# Side-chain changes in a minibinder against *C. elegans* R07B1.7

The site on R07B1.7, an uncharacterized protein of *Caenorhabditis elegans*, posed a mixed chemical problem. Its strands displayed aliphatic side chains among aspartates, serines and threonine, so a binder had to cover nonpolar surface without leaving buried polar groups unpaired.

Target sequence: MFRNLTEQIDNSVCVYCLKSDIPTSTTDIPTSTTPMTTSAPTTTMPRTVCQSCTLDATTVIMVHPSAKPFTSDTIDDTQTCAIRTLVCDARSPGGDVLVSFNRDDSGSTGGPNTFTTILNCNDDMQWTLSGIVITEIECQSA

Starting 66-residue minibinder: GPLARFERILASFEDPEYGFDWIRMLLKDMKKKAGNSKKRMKEYEESLRAYNYLYKEYKKWKAANQ

The predicted pose of the binder on its target:
Amino acid sequence: MFRNLTEQIDNSVCVYCLKSDIPTSTTDIPTSTTPMTTSAPTTTMPRTVCQSCTLDATTVIMVHPSAKPFTSDTIDDTQTCAIRTLVCDARSPGGDVLVSFNRDDSGSTGGPNTFTTILNCNDDMQWTLSGIVITEIECQSA
Amino acid sequence: GPLARFERILASFEDPEYGFDWIRMLLKDMKKKAGNSKKRMKEYEESLRAYNYLYKEYKKWKAANQ
Repeated sequence: MFRNLTEQIDNSVCVYCLKSDIPTSTTDIPTSTTPMTTSAPTTTMPRTVCQSCTLDATTVIMVHPSAKPFTSDTIDDTQTCAIRTLVCDARSPGGDVLVSFNRDDSGSTGGPNTFTTILNCNDDMQWTLSGIVITEIECQSA
Repeated sequence: GPLARFERILASFEDPEYGFDWIRMLLKDMKKKAGNSKKRMKEYEESLRAYNYLYKEYKKWKAANQ
């Protein structure tokens, strides 16, 4: 079907396929890096460092041809530590999405139709995914 | 199936290299998510076979159009 689209140098493909050595990210699994924040802030308490992450702490990038804006990118700073929720939707129904972290240095993940990424603010005012500091994030749909 | 899925992905890109790069990222994610699940590992292997077929056809096309 896509014979007109198939142009490539051979051999490198199988190497890439066989080298999926990226550790499984247990996204949203507590444990690995979240310090035990024992504070129980009320609305009258001063904000903690991990409640204070801003959008700028992770840059949303669009460097790939399939890049698109996140459909939603919001911060909930009312809990013990701030949580950032980013929604990446496919361009078309049934399409695939990928969310890339640190230009794929920290992996990519996705699926059909939509993918929701949850980042946690740490005690250095950085957004993290399973304890990995995320400085750049990208939504792609093909 | 995975063949149709990947053909659609490739059609989304003017340069097939970007499409194959995209598919490789998807396969890496699928393998990671498969873990110890025999069912998901079979789905990954089926997808990998579809990718290898398309890439082989791409190499043939490229060689024929040099």

All structures and outcomes were computed, not measured. In the starting model, the binder's second helix set Trp22 against target Asp96, Val97, Leu98 and Gln140 to Ala142, while its Asp29 and Lys33 hydrogen-bonded to target Thr109 and the Gly110 backbone. The first helix formed salt bridges with target Asp96, and the third lay against the target's N-terminal segment. Every change was made in the binder, starting from the running best.

## Lys32Val

With Lys32Val, predicted affinity for the target was roughly maintained. The lysine had only grazed target Ile22, whereas valine rested against target Cys17 and Asp21 in a shifted pose. The new packing brought no evident advantage, and the starting design remained the running best.

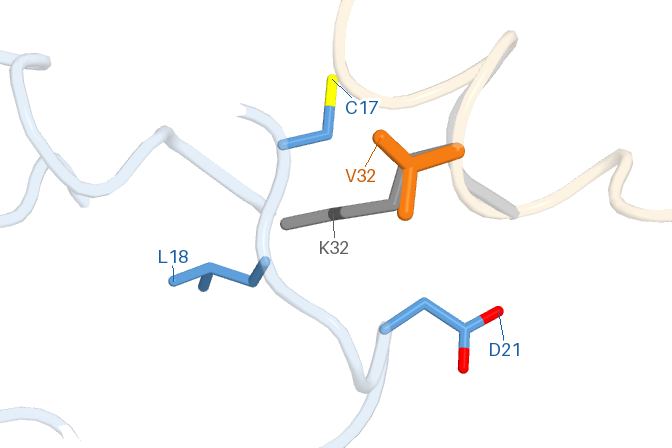
Lys32Val near target Cys17, Leu18 and Asp21, with the old side chain gray, the new one orange and target residues blue. Each close-up shows one of several predicted models, with close polar atoms joined by dashes; only those that persist from model to model count as bonds in the text.

## Arg5Tyr + Ser12Val + Leu48Phe

Under Arg5Tyr + Ser12Val + Leu48Phe, modelled affinity fell sharply, and the changes were dropped. Binder Arg5 had formed a salt bridge with target Asp96, and binder Ser12 had lain against target Ala142; position 48 had no stable contact. The new design could not be placed reliably. Loss of the charge pair was a plausible cause, although no change was tested alone.

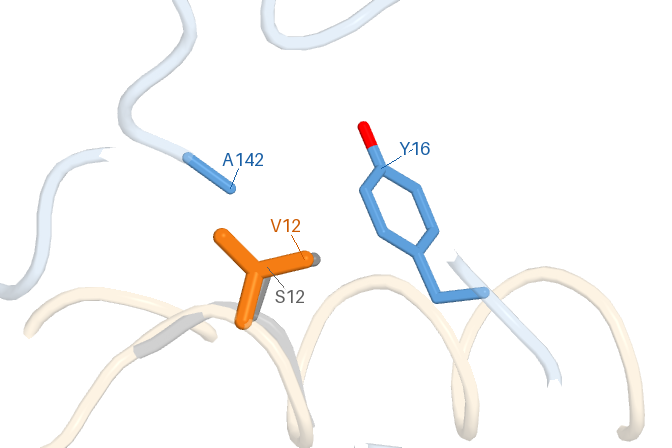
Ser12Val with target Tyr16 and Ala142.

## Lys32Arg

Versus the running best, Lys32Arg was predicted to bind better. Where lysine had brushed target Ile22, arginine hydrogen-bonded to target Thr109, and a shift in pose brought binder Met25 against target Ser108. The longer reach and additional donors of arginine probably suited this hydroxyl-rich strand better than lysine or valine did. This design became the running best.

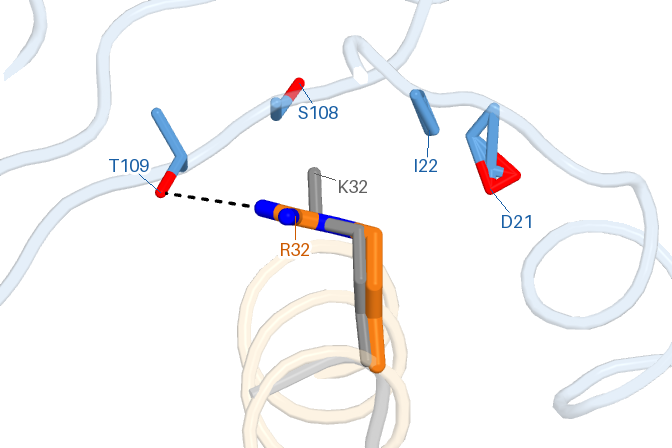
Lys32Arg with target Asp21, Ile22, Ser108 and Thr109.

## Asp29Gly + Lys31Val + Leu54Trp

Given Asp29Gly + Lys31Val + Leu54Trp, expected binding was greatly diminished. No dependable pose emerged, and the design was discarded. Binder Asp29 had hydrogen-bonded to target Thr109 and the Gly110 backbone, whereas position 31 had no lasting contact and position 54 only skimmed target Phe2. Glycine removed the bonding side chain and may have loosened the helix, making it the likeliest cause, though an unproven one.

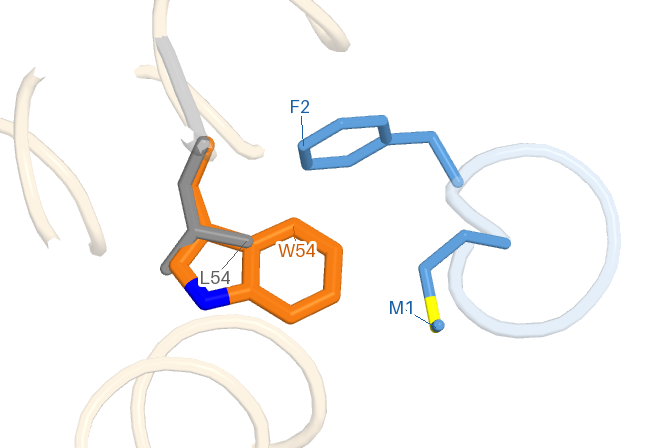
Leu54Trp with target Met1 and Phe2.

## Ala11Leu + Tyr51Trp + Tyr53Thr

With Ala11Leu + Tyr51Trp + Tyr53Thr, predicted affinity worsened, and the changes were not kept. None of these positions had engaged the target consistently in the running best. The new Trp51 reached target Phe2 and Leu5, but the binder moved, and its Ile9, Trp22 and Met25 lost contact with target Ala142, Val97 and Leu98, respectively. Packing near the N-terminus appeared to be a poor exchange for packing on the strands.

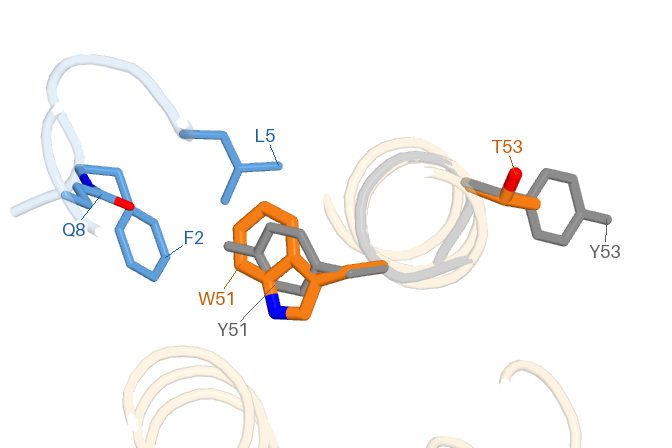
Tyr51Trp and Tyr53Thr with target Phe2, Leu5 and Gln8.

## Ala50Asn

Under Ala50Asn, computed affinity moved downward, so alanine was retained. Neither residue made a stable target contact, yet the pose changed, and binder Trp22 lost its packing against target Gln140 and Ser141. Asparagine favors helices less than alanine does, so the effect may have been transmitted through the third helix.

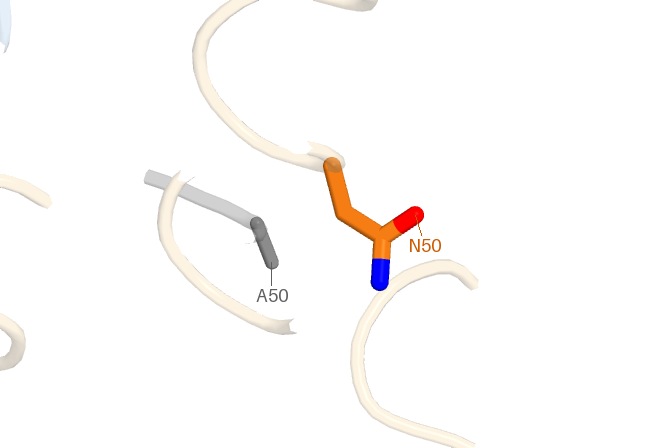
Ala50Asn, with no target residue close enough to be drawn.

## Leu54Tyr + Glu57His + Trp61Met

Versus the running best, Leu54Tyr + Glu57His + Trp61Met was predicted to bind about equally well. Position 54 still only grazed target Phe2, histidine settled against that ring more fully than glutamate had, and position 61 moved from target Phe2 to Met1. The changes seemed merely to redistribute packing around the target's N-terminus and were not carried forward.

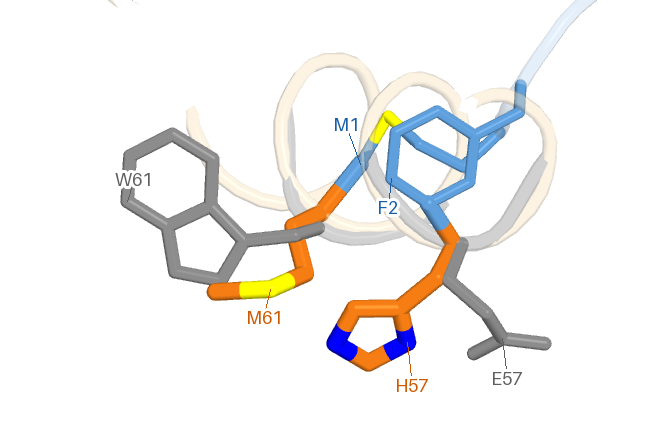
Glu57His and Trp61Met with target Met1 and Phe2.

## Asn52Arg + Lys56Arg + Glu57Gln

Given Asn52Arg + Lys56Arg + Glu57Gln, expected binding was essentially unaltered. Positions 52 and 56 remained without a regular partner, while glutamine turned a glancing contact with target Phe2 into packing. Binder Glu14 also gained a backbone hydrogen bond to target Arg3. Added contact in this region again appeared to be worth little, and the running best stood.

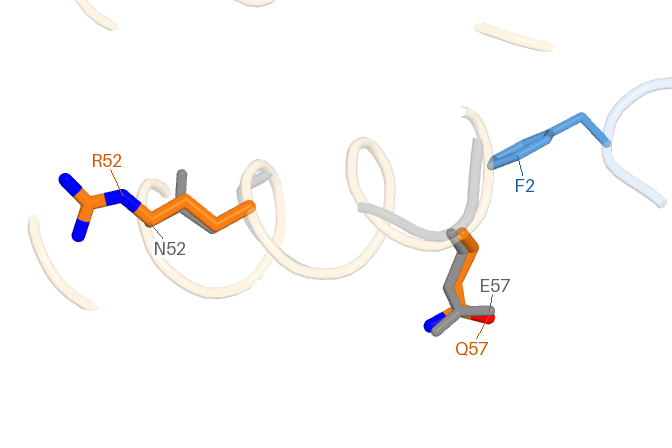
Glu57Gln and Asn52Arg with target Phe2.

## Lys28Phe + Lys33Thr + Tyr53Glu

With Lys28Phe + Lys33Thr + Tyr53Glu, predicted affinity worsened severely. The binder's placement became uncertain, and the design was set aside. Binder Lys28 had paired with target Asp104, and binder Lys33 had hydrogen-bonded to target Thr109 and the Gly110 backbone; position 53 had no stable contact. Phenylalanine cannot form a salt bridge and threonine lacks the reach of lysine, so either loss could have contributed.

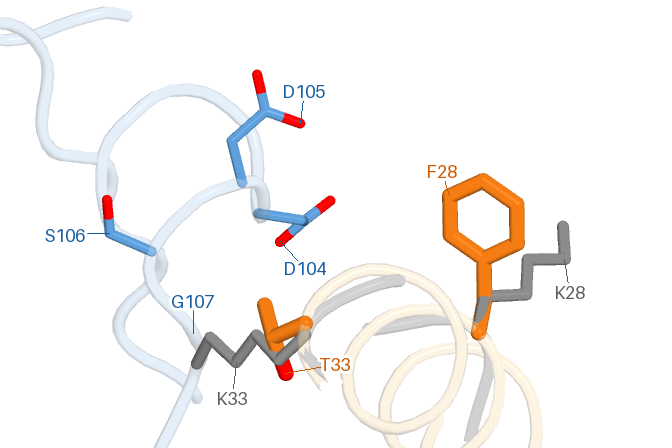
Lys33Thr and Lys28Phe with target Asp104, Asp105, Ser106 and Gly107.

## Glu45Tyr

Under Glu45Tyr, modelled affinity declined, and the running best was unchanged. Neither side chain engaged the target consistently, but the pose shifted and binder Tyr58 and Trp61 came away from target Phe2. The contacts did not explain how this change moved the binder.

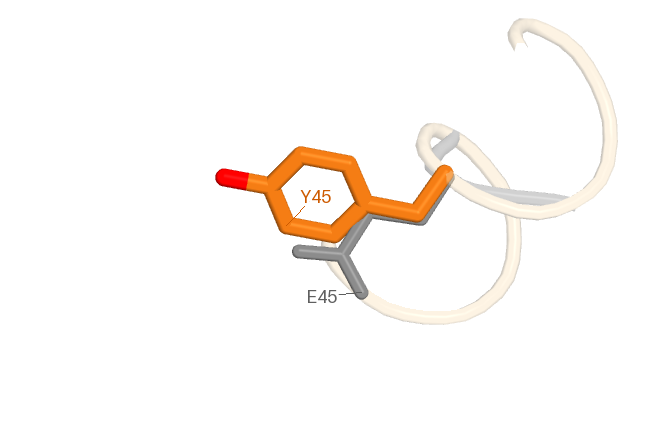
Glu45Tyr, with no target residue near enough to be shown.

## Asp29Thr + Lys31Val + Tyr55Ile

Versus the running best, Asp29Thr + Lys31Val + Tyr55Ile was predicted to bind far worse. It yielded no reliable pose and was dropped. Of the replaced residues, only Asp29 had held the target steadily, at Thr109 and Gly110. Large losses with both glycine and threonine suggested a need for the carboxylate, although both designs also contained Lys31Val, whose branched side chain could have disturbed the helix.

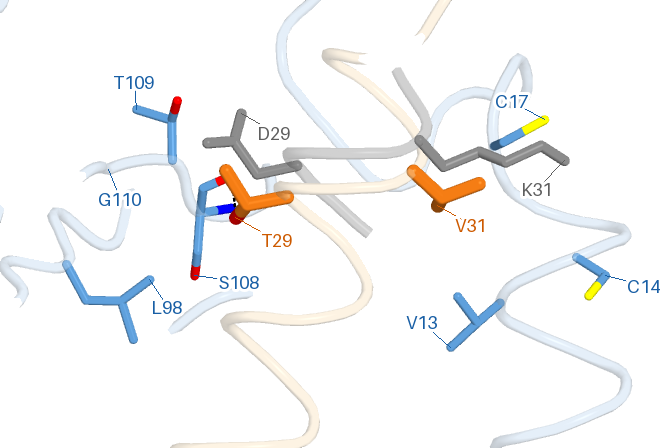
Asp29Thr and Lys31Val with target residues including Leu98, Ser108, Thr109 and Gly110.

## Tyr18Asp + Arg40Leu + Leu48Ala

Given Tyr18Asp + Arg40Leu + Leu48Ala, expected binding was much diminished, and the design was not kept. Aspartate still met target Pro65, as tyrosine had; position 40 stayed unengaged, and position 48 now brushed target Leu5. In the shifted pose, binder Phe13 left target Pro65, binder Ile9 left target Ala142, and binder Trp22 lost its hydrogen bond to target Ser66. A small charged group was probably a poor substitute for an aromatic ring against proline, but its effect was not isolated.

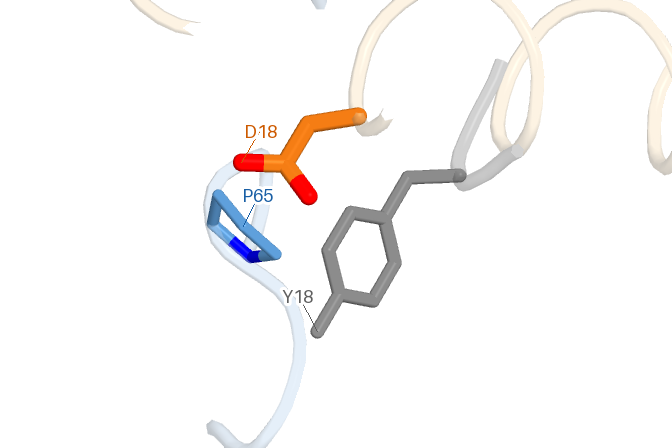
Tyr18Asp with target Pro65.

## Trp22Phe + Glu45Tyr + Leu48Ala

With Trp22Phe + Glu45Tyr + Leu48Ala, predicted affinity improved, and all three changes entered the running best. Phenylalanine gave up the tryptophan's hydrogen bonds to target Ser66 and Gln140 but still lay against Asp96, Leu98 and Gln140 to Ala142. Binder Ile9 and Leu26 gained contact with target Asp96, the latter also with target Leu98.

The smaller ring may have let neighboring side chains settle onto the strands. Positions 45 and 48 had no stable contacts before or after, and Glu45Tyr alone had been unfavorable, which was consistent with this reading but did not establish it.

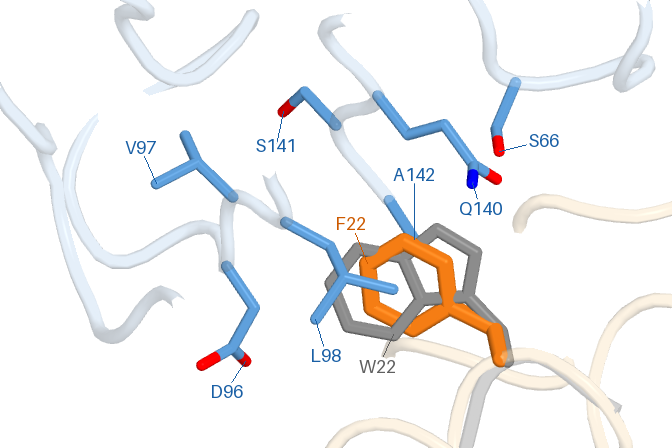
Trp22Phe with target Ser66, Asp96 to Leu98 and Gln140 to Ala142.

## Phe22Tyr + Arg32Lys + Glu43Thr

Under Phe22Tyr + Arg32Lys + Glu43Thr, computed affinity dropped steeply, and the changes were discarded. Tyrosine added hydrogen bonds to the backbone of target Asp96 and Ala142. Position 32 moved from a faint contact with target Ser108 to a salt bridge with target Asp21, and position 43 stayed unengaged. Meanwhile, binder Ile9 lost target Asp96, and binder Lys33 lost its bond to target Thr109. The hydroxyl, the lysine or both may have drawn the binder into a poorer pose despite the new bonds.

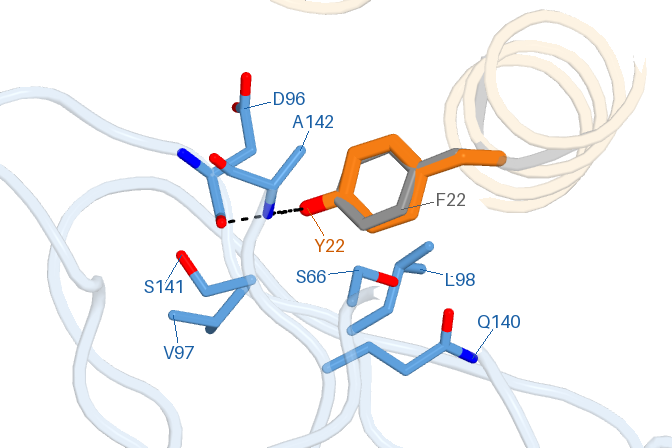
Phe22Tyr with target Ser66, Asp96 to Leu98 and Gln140 to Ala142.

## Arg32Phe + Lys39Tyr + Glu46Trp

Versus the running best, Arg32Phe + Lys39Tyr + Glu46Trp was predicted to bind about as well, and it was not adopted. The new Phe32 and Trp46 found no lasting partner, and the new Tyr39 only grazed target Val15. Binder Arg32 had merely brushed target Ser108 in the running best, which may explain why its replacement was tolerated.

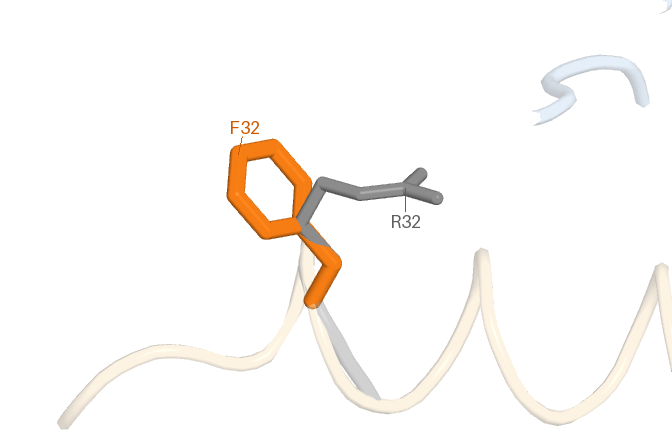
Arg32Phe, with no target residue close enough to be drawn.

## Met25Arg + Met30Leu + Met41Arg

Given Met25Arg + Met30Leu + Met41Arg, expected binding was slightly improved, and this design became the running best. Binder Arg25 preserved the methionine's packing against target Leu98 and Asp104, extended it to Ser108, and hydrogen-bonded to target Ser100 and Gln140. Positions 30 and 41 remained without stable contacts. Arginine's aliphatic stem and polar tip plausibly suited this mixed surface. Any benefit may have been partly offset as binder Lys28 lost its salt bridge to target Asp104 and binder Phe13 left target Pro65.

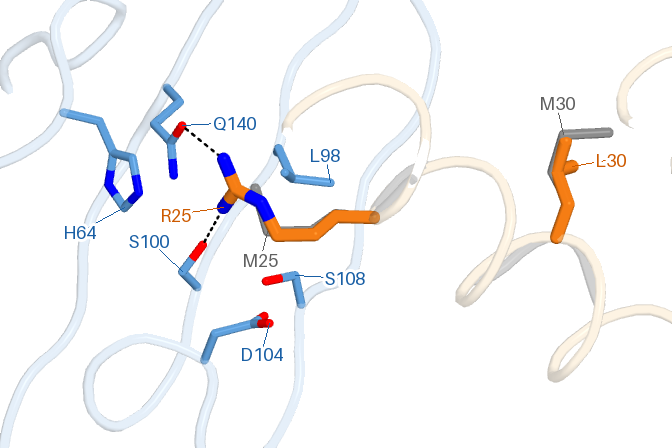
Met25Arg and Met30Leu with target His64, Leu98, Ser100, Asp104, Ser108 and Gln140.

## The resulting design and the target's preferences

The best design overall carried Trp22Phe + Met25Arg + Met30Leu + Lys32Arg + Met41Arg + Glu45Tyr + Leu48Ala. It was predicted to bind far better than the starting design, with a confidently modelled interface.

Final sequence: GPLARFERILASFEDPEYGFDFIRRLLKDLKRKAGNSKKRRKEYYESARAYNYLYKEYKKWKAANQ

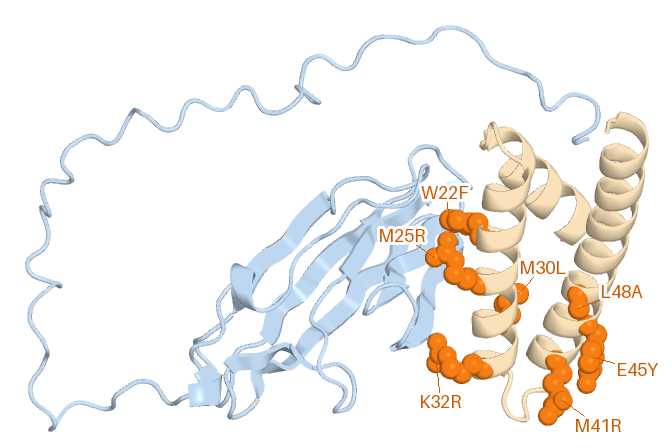
The final complex, with the target pale blue, the binder pale orange and side chains that differ from the start as orange spheres.

The predictions favored an interface carried by the binder's second helix. At its center, phenylalanine at position 22 covered the target strands around Leu98 and Ala142, supported by aliphatic side chains at positions 9 and 26. Polar groups surrounded this core: binder Arg5 at target Asp96, binder Arg25 at target Ser100 and Gln140, and binder Asp29, Arg32 and Lys33 at target Thr109. Binder Tyr18 supplied a ring against target Pro65. Only Lys32Arg was shown to help by itself, and that arginine was dispensable in a later background.

The predictions disfavored designs that replaced the charged residues at binder positions 5, 29 or 33, or that placed aspartate at 18 or tyrosine at 22, although each of these came with other changes. Extra contacts with the target's N-terminus earned little, and changes outside the interface could still be costly. Overall, the models favored a compact nonpolar core on the strands, bordered by charged side chains matched to the target's hydroxyl, carboxylate and backbone groups.